Designing a minibinder against PatD

The binder covers a mostly helical surface of PatD, a cyanobacterial heterocyst frequency control protein: one face of a helix, the short loop after it and the start of the next helix. The structures and effects described here come from computation, not measurement, and may not reflect real binding.

Target sequence: MLPKSHFPLLSDWLNLLVEFQKIFTSNSDDIDQIFSQWRKIQNYLQTEIMTFEENNIDISAFPQWQSWQRETHRYWKLINTELLFWKSSVSPSTKQKRKESVLQHLQGMIQLTIKNQ

Starting binder, 93 residues: KIKYILAMKKFKKLLKKYLKKYGDDDVDDELIDSVATAFADQDDPDDDFIEDIVGYAIEESGGDNIDEFYENPDEFIDDIKKALKLVKKYKKS

Structure prediction before any mutation:
Amino acid sequence: MLPKSHFPLLSDWLNLLVEFQKIFTSNSDDIDQIFSQWRKIQNYLQTEIMTFEENNIDISAFPQWQSWQRETHRYWKLINTELLFWKSSVSPSTKQKRKESVLQHLQGMIQLTIKNQ
Amino acid sequence: KIKYILAMKKFKKLLKKYLKKYGDDDVDDELIDSVATAFADQDDPDDDFIEDIVGYAIEESGGDNIDEFYENPDEFIDDIKKALKLVKKYKKS
């Protein structure tokens, strides 16, 4: 369990991910809306999560926070690549396969965030 | 915009060469198109972005020699940067 000072960050992160999941699931034809929300996620990761320093956290909880940071960043990178390939896919079967893969990895990242609240 | 088309064709040929080297001889043209589009649309791609996109593409191509790529990625990354520079020069100039 992460220290209480991270609850607002984890809550904000979770809300961003769940909102993206809703947008991507319900309306995959609105490319601008999808990537607008994805950019919000990217900005939050880089400005709030990856910059969070050890002096803001109980030292006994910092290794767990760092592990979560790295694992979340890996999920983000994988999903980002899959989204780019999904966007450029022409074949309907390939595009559907990539959409399903994005959603599967996104759900994994959501569960990881819930587990660390 | 014959220059942009030629620059992009050259870039895709380079991508196909390296994906065959590190992956499978039967590289999917749709995959090459996806990779090229991802690079062309990215403002100022850094080495980490290039490695992420290429690594994913190599795995989609079979990935038998992906460890060789990660052991010495610099030549491929530099080749991509050079070819992509021409693509970006002619994309909107």

On the target, the site runs from Lys77 to Ser88, through the loop containing Ser89 and Ser91, and on to Thr94, Lys97 and Arg98. The binder faces it with its second and third helices. Each design makes one change to the reference, the best binder so far, and is compared with it.

1. How does A57Y look for predicted binding? Poor; binding deteriorates. Ala57, in the binder's third helix, only grazes the target's Phe85. With tyrosine there, the complex cannot be modelled with confidence, so no new contacts can be described. A large aromatic ring probably needs more room than this position offers. The starting binder remains the reference.

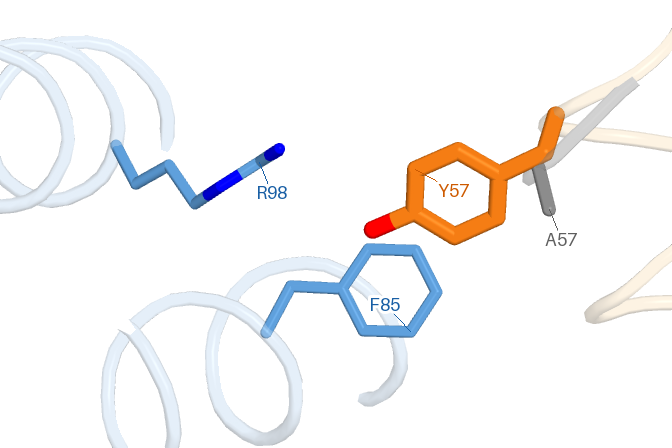
A57Y laid onto the reference pose near Phe85 and Arg98, with the old side chain gray, the new one orange and target residues blue. Each close-up shows one of several predicted models, with close polar atoms joined by dashes; the description keeps to bonds found in a majority of the models.

2. Would Y56M be a gain or a loss for binding to the target? A large predicted loss. The binder's Tyr56, also in the third helix, lies against the target's Leu78, Thr81, Glu82 and Phe85 and hydrogen-bonds to its Arg98. The methionine design has no reliable placement. Methionine is hydrophobic but lacks both the broad ring and the hydroxyl, and either omission could matter. Tyr56 stays.

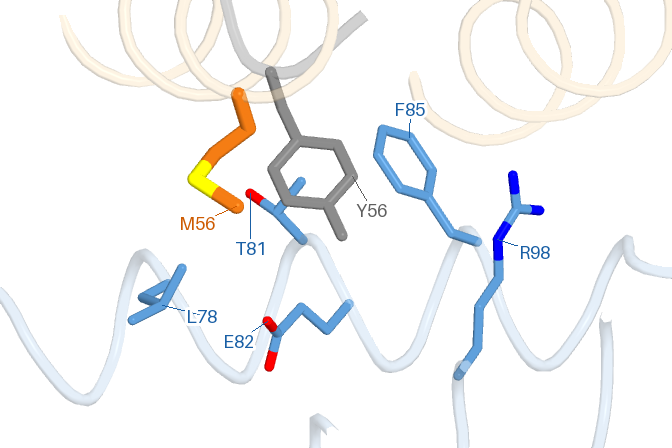
Y56M among the target's Leu78, Thr81, Glu82, Phe85 and Arg98.

3. Determine whether binding rises after A57V. No, it is predicted to fall sharply. The binder's alanine makes only glancing contact with the target's Phe85, and valine, like tyrosine, leaves the binding arrangement uncertain. Even a modest addition may crowd this spot, and valine's branching near the backbone also suits a helix less well. Ala57 is kept.

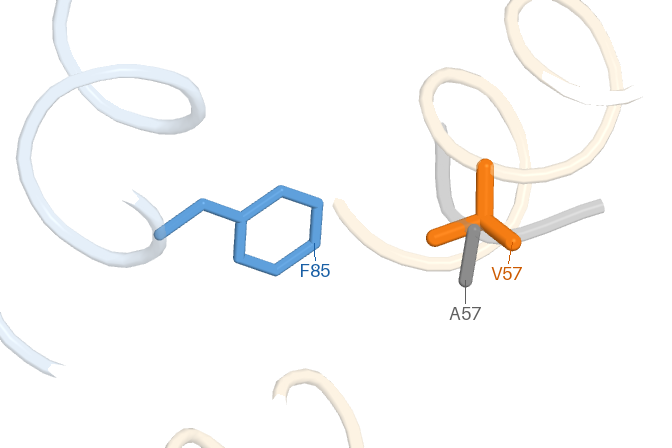
A57V beside the target's Phe85.

4. How does E30A look for binding? Unfavorable; computed binding weakens. Glu30, in the binder's second helix, hydrogen-bonds to the target's backbone at Val90 and Ser91. A carboxylate is a good partner for exposed backbone NH groups, whereas alanine's methyl can form no such bonds. No dependable complex emerges, which suggests that the glutamate helps locate this end of the binder. It is retained.

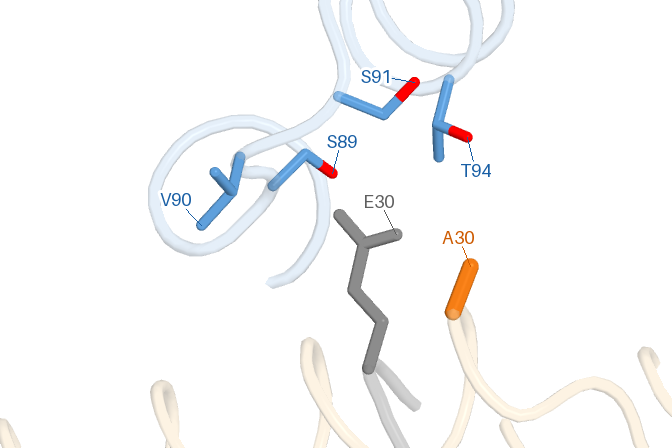
E30A near the target's Ser89, Val90, Ser91 and Thr94.

5. Would V35L be a gain or a loss? A gain in predicted binding. At this second-helix position, valine and leucine both rest against the target's Phe85. Leucine reaches farther and favors a helix more, so it may fit the ring more snugly. Next door, the binder's Ser34 now hydrogen-bonds to the target's Ser88 through its backbone instead of its side chain. The V35L design becomes the reference.

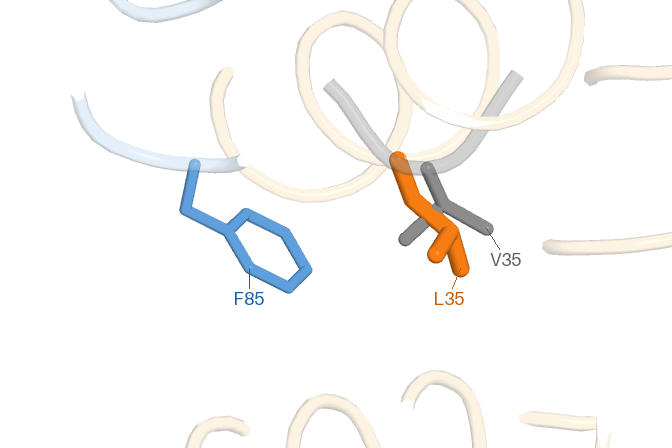
V35L beside the target's Phe85.

6. Determine whether binding rises after D52S. No, the prediction is that it falls. Asp52, in the binder's third helix, forms a salt bridge with the target's Lys77, which the uncharged serine hardly reaches. The binder's Asp48 picks up a bridge to that lysine, while its Glu30 loses a hydrogen bond that it makes to the target's Thr94 in the reference. The substitute bridge apparently does not make up for these losses, and Asp52 stays.

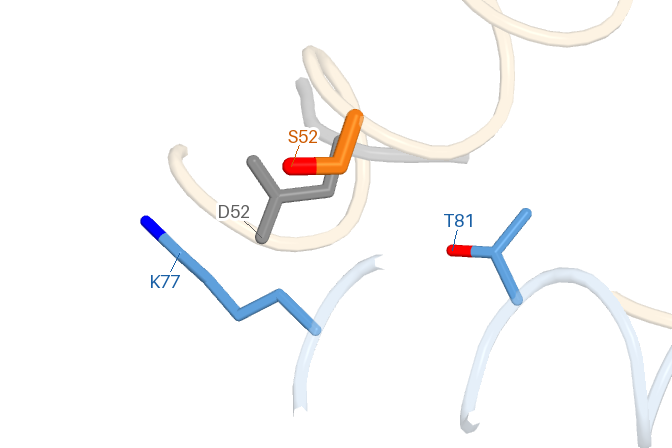
D52S near the target's Lys77 and Thr81.

7. How does S34E look for binding? Promising: modelled binding improves. In the reference, the binder's Ser34 sits against the target's Phe85 and Ser88, with a backbone hydrogen bond to the latter. Glutamate keeps the Phe85 contact, trades Ser88 for packing and a hydrogen bond with the target's Ser89, and adds a salt bridge to its Arg98. The likely advantage is a side chain long enough to lie along the ring and bring a negative charge to the arginine. The reference is now S34E/V35L.

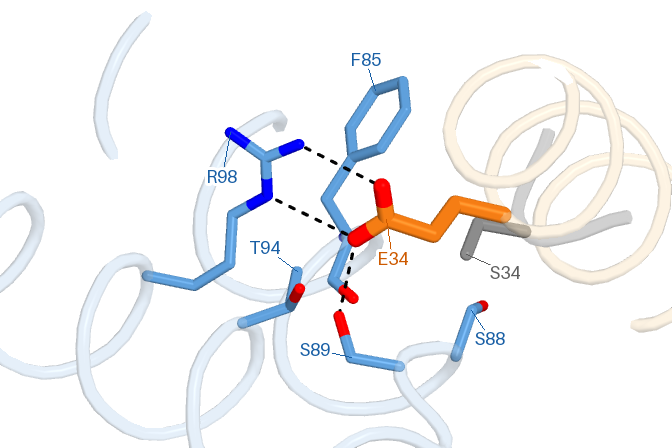
S34E among the target's Phe85, Ser88, Ser89, Thr94 and Arg98.

8. Would A57Y be a gain or a loss on this reference? A heavy loss in expected binding. The binder's Ala57 still just brushes the target's Phe85, and tyrosine again leaves no trustworthy model of the complex. The changes in the second helix have apparently made no room for it. Alanine stays.

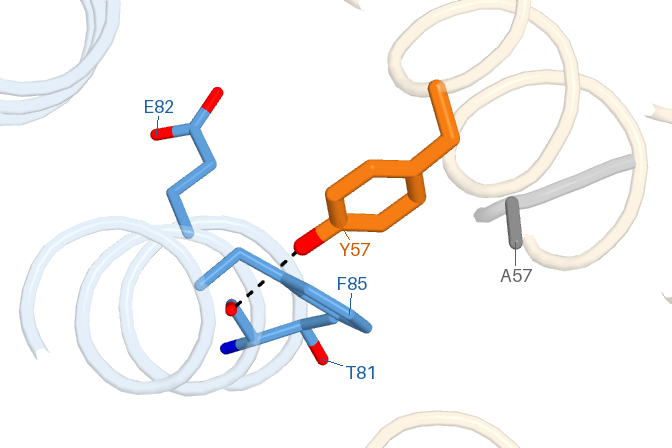
A57Y near the target's Thr81, Glu82 and Phe85.

9. Determine whether binding rises after Q42M. No, it stays about flat in the prediction. Gln42 lies in a binder loop, at the fringe of the target's Leu84, and methionine makes equally faint contact. A more hydrophobic side chain seems to offer little when it does not settle against its partner. The reference stands.

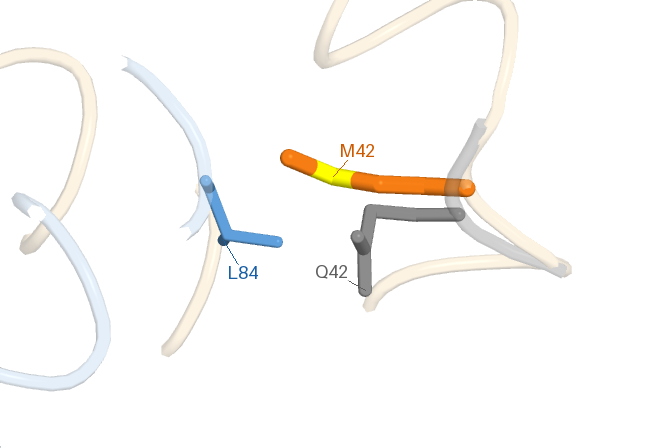
Q42M near the target's Leu84.

10. How does T37N look for binding? Unremarkable, with predicted binding essentially unchanged. Thr37, in the binder's second helix, leans on the target's Ser88, while asparagine scarcely meets it. Since loosening the contact costs so little, it is probably a minor part of the interface. Thr37 remains.

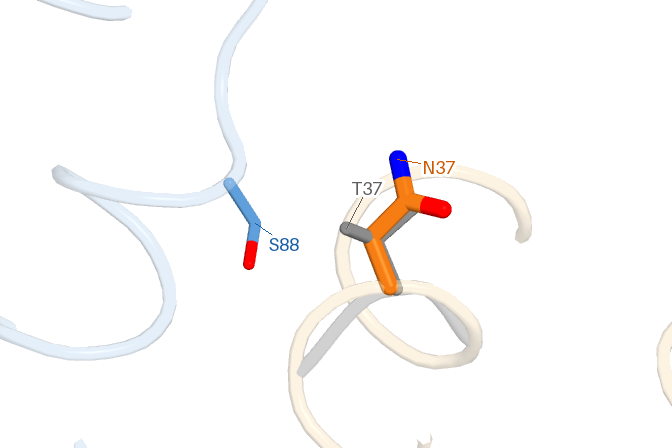
T37N beside the target's Ser88.

11. Would A38M be a gain or a loss? Neither one, as modelled. Ala38, in the binder's second helix, makes a backbone hydrogen bond to the target's Ser88. Methionine instead lies against the target's Leu84 and Phe85, and the binder's Glu34 gains a backbone bond to Ser88. The added hydrophobic contact brings no clear benefit, perhaps because holding a flexible chain in place carries its own cost. The change is not carried forward.

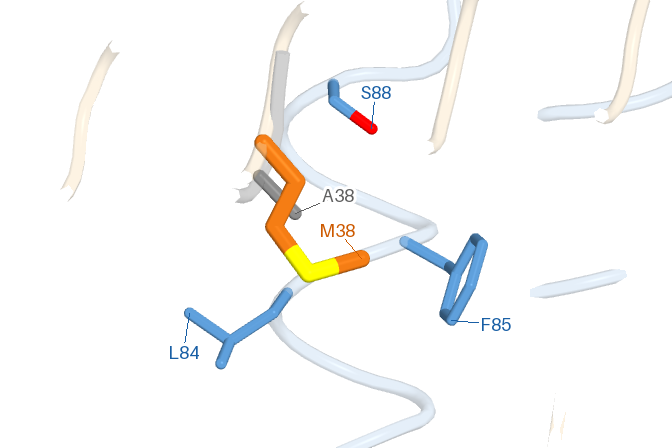
A38M beside the target's Leu84, Phe85 and Ser88.

12. Determine whether binding rises after D41N. No, it is expected to hold about level. Asp41, in the binder's second helix, is only marginally in touch with the target's Lys87, and the neutral asparagine has no lasting target contact. Opposite charges this loosely associated appear to contribute little. The reference is unchanged.

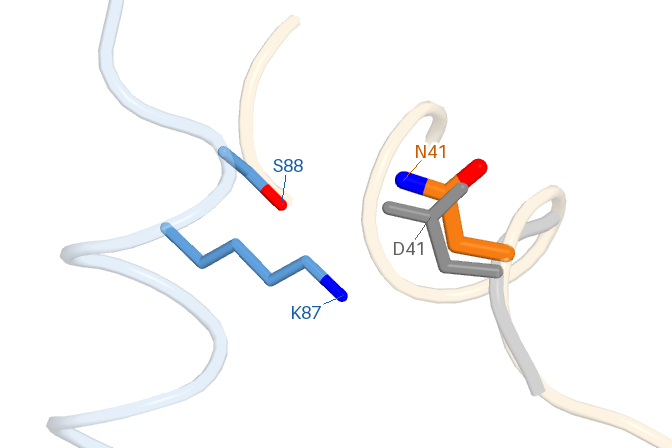
D41N near the target's Lys87 and Ser88.

13. How does A38V look for binding? Encouraging; predicted binding strengthens. In place of alanine's backbone hydrogen bond to the target's Ser88, the binder's valine nestles against the target's Leu84 and Phe85. Methionine reaches the same residues without benefit, so the list of partners does not explain the gain. Valine's compact, less flexible shape may simply fit the space better. The reference becomes S34E/V35L/A38V.

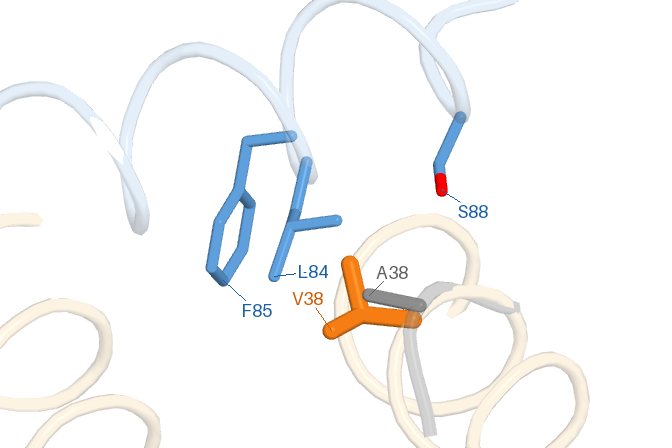
A38V beside the target's Leu84, Phe85 and Ser88.

14. Would E60D be a gain or a loss? Neither, by the prediction. Glu60, in the binder's third helix, forms salt bridges with the target's Lys97 and Arg98, and the shorter aspartate preserves them. Those long, flexible partners can presumably adjust to either acid. Glu60 is kept.

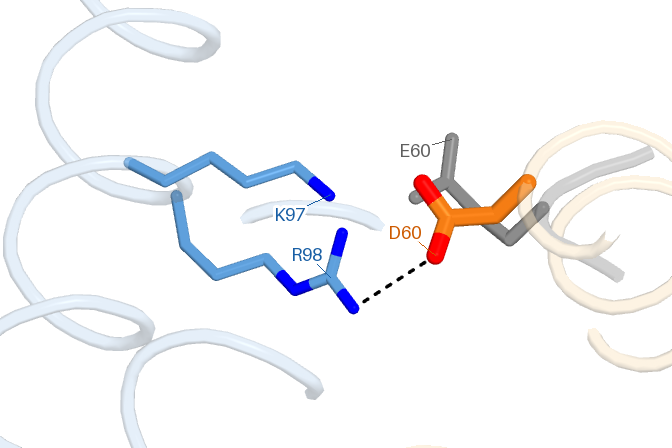
E60D facing the target's Lys97 and Arg98.

15. Determine whether binding rises after L15A. No, computed binding stays much the same. Position 15 is in the binder's first helix, where neither leucine nor alanine has a persistent contact with the target. Elsewhere, the binder's Glu30 gains a hydrogen bond to the target's Ser91, with no evident benefit. Leu15 stays.

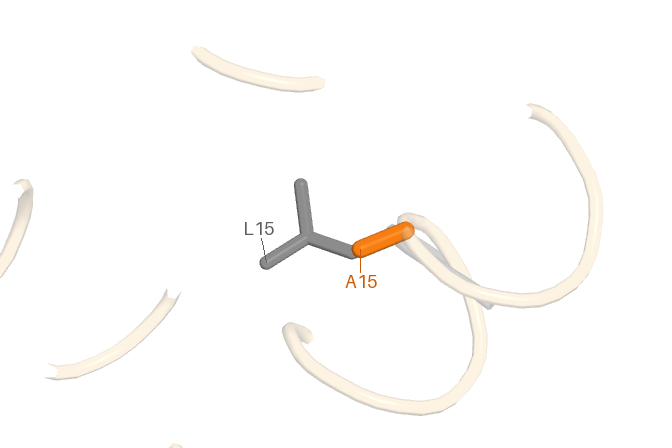
L15A, with no target residue close enough to be drawn.

16. How does K10E look for binding? Neutral, with little predicted difference. The change reverses a charge in the binder's first helix, but neither lysine nor glutamate steadily engages the target. An extra acid seems of little use without a basic partner in reach. The reference keeps Lys10.

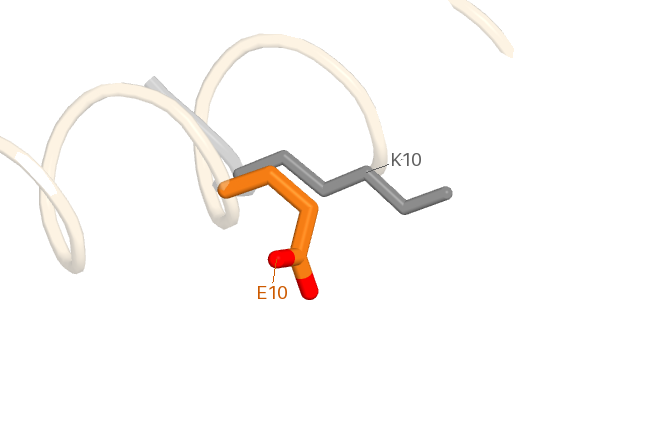
K10E, shown without target residues because none lies nearby.

17. Would A83L be a gain or a loss? Neither is predicted. Ala83 belongs to the binder's fifth helix and makes no regular contact with the target, and the larger leucine makes none either. The added hydrophobic bulk leaves the contacts at the interface as they are, and it is not adopted.

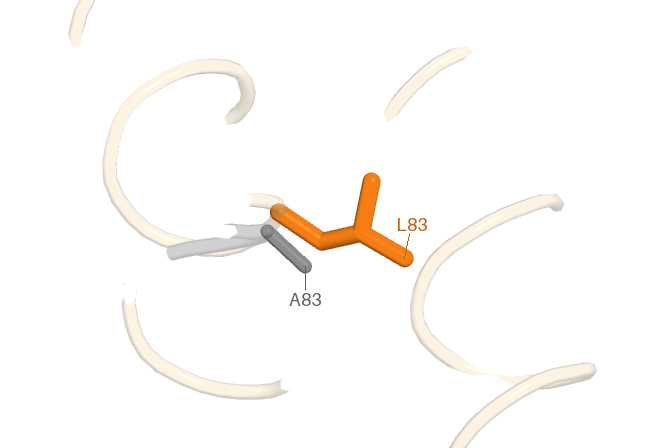
A83L, too far from the target for any of its residues to appear.

18. Determine whether binding rises after E34W. No, modelled binding drops steeply. The binder's Glu34 lies against the target's Phe85 and Ser89, hydrogen-bonds to that serine and pairs with its Arg98. With tryptophan, the binder cannot be placed reliably. The indole has no charge to offer the arginine, and because the small, neutral serine does support a complex, bulk is probably part of the problem too. Glu34 stays.

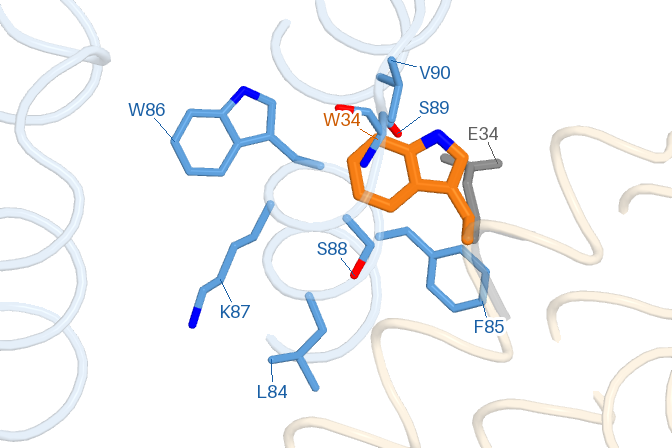
E34W laid onto the reference pose, beside the target's stretch from Leu84 to Val90.

19. How does L31A look for binding? Very poor; predicted binding deteriorates greatly. Leu31, in the binder's second helix, presses on the target's Phe85, whereas alanine keeps no steady hold on the target. Its neighbors rearrange as well. The binder's Glu34 leaves Phe85, contacts the target's Ser88 and bonds to the backbone of its Val90, while the binder's Glu30 gives up the target's Thr94 for the backbone of Ser91. Leucine thus appears both to cover the ring and to keep this helix seated, and it is retained.

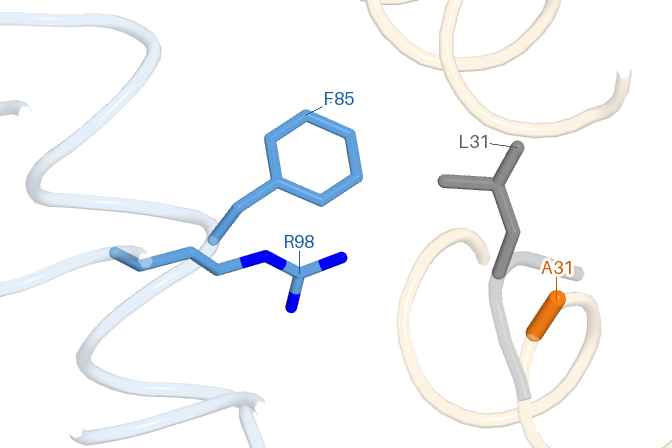
L31A near the target's Phe85 and Arg98.

The best design overall is S34E/V35L/A38V. It has a confidently modelled interface and is predicted to bind far better than the starting binder.

Final binder sequence: KIKYILAMKKFKKLLKKYLKKYGDDDVDDELIDELATVFADQDDPDDDFIEDIVGYAIEESGGDNIDEFYENPDEFIDDIKKALKLVKKYKKS

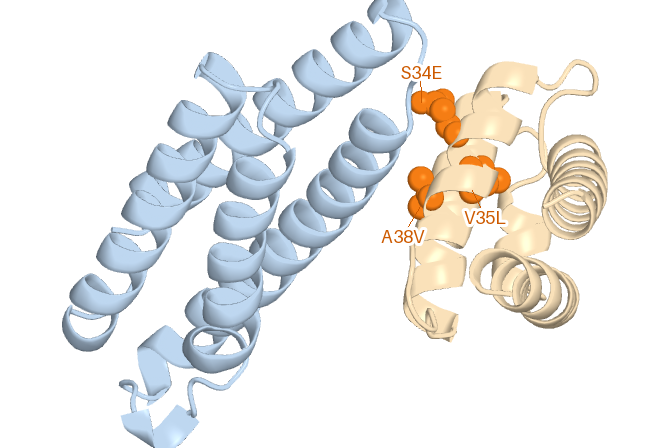
The whole final complex, with the target pale blue, the binder pale orange and the side chains changed by S34E/V35L/A38V as orange spheres.

The predictions favor a binder that surrounds the target's Phe85 with well-fitted side chains. From the binder's second helix, that means leucines at 31 and 35 and a compact valine at 38, which also covers the target's Leu84. From the third, Tyr56 spreads across the target's Leu78, Thr81, Glu82 and Phe85. The binder's Phe49 meets the target's Leu84, and its Ile53 meets Thr81 and Phe85, though neither binder residue is tested by a change.

Around this center, the predictions favor acids that reach specific partners. The binder's Glu34 engages the target's Ser89 and Arg98, its Glu30 bonds to Thr94, and its Asp52 pairs with Lys77. At binder position 60, either glutamate or aspartate serves the target's Lys97 and Arg98.

The changes predicted to harm binding are enlarging the binder's Ala57, putting tryptophan at 34, shrinking Leu31, replacing Tyr56 with methionine and removing the acids at 30 or 52. Those tried at the binder's fringe positions 37, 41 and 42, or away from the interface at 10, 15 and 83, make little difference. Expected binding improves most through a close fit around the target's Phe85 and well-placed negative charge beside it.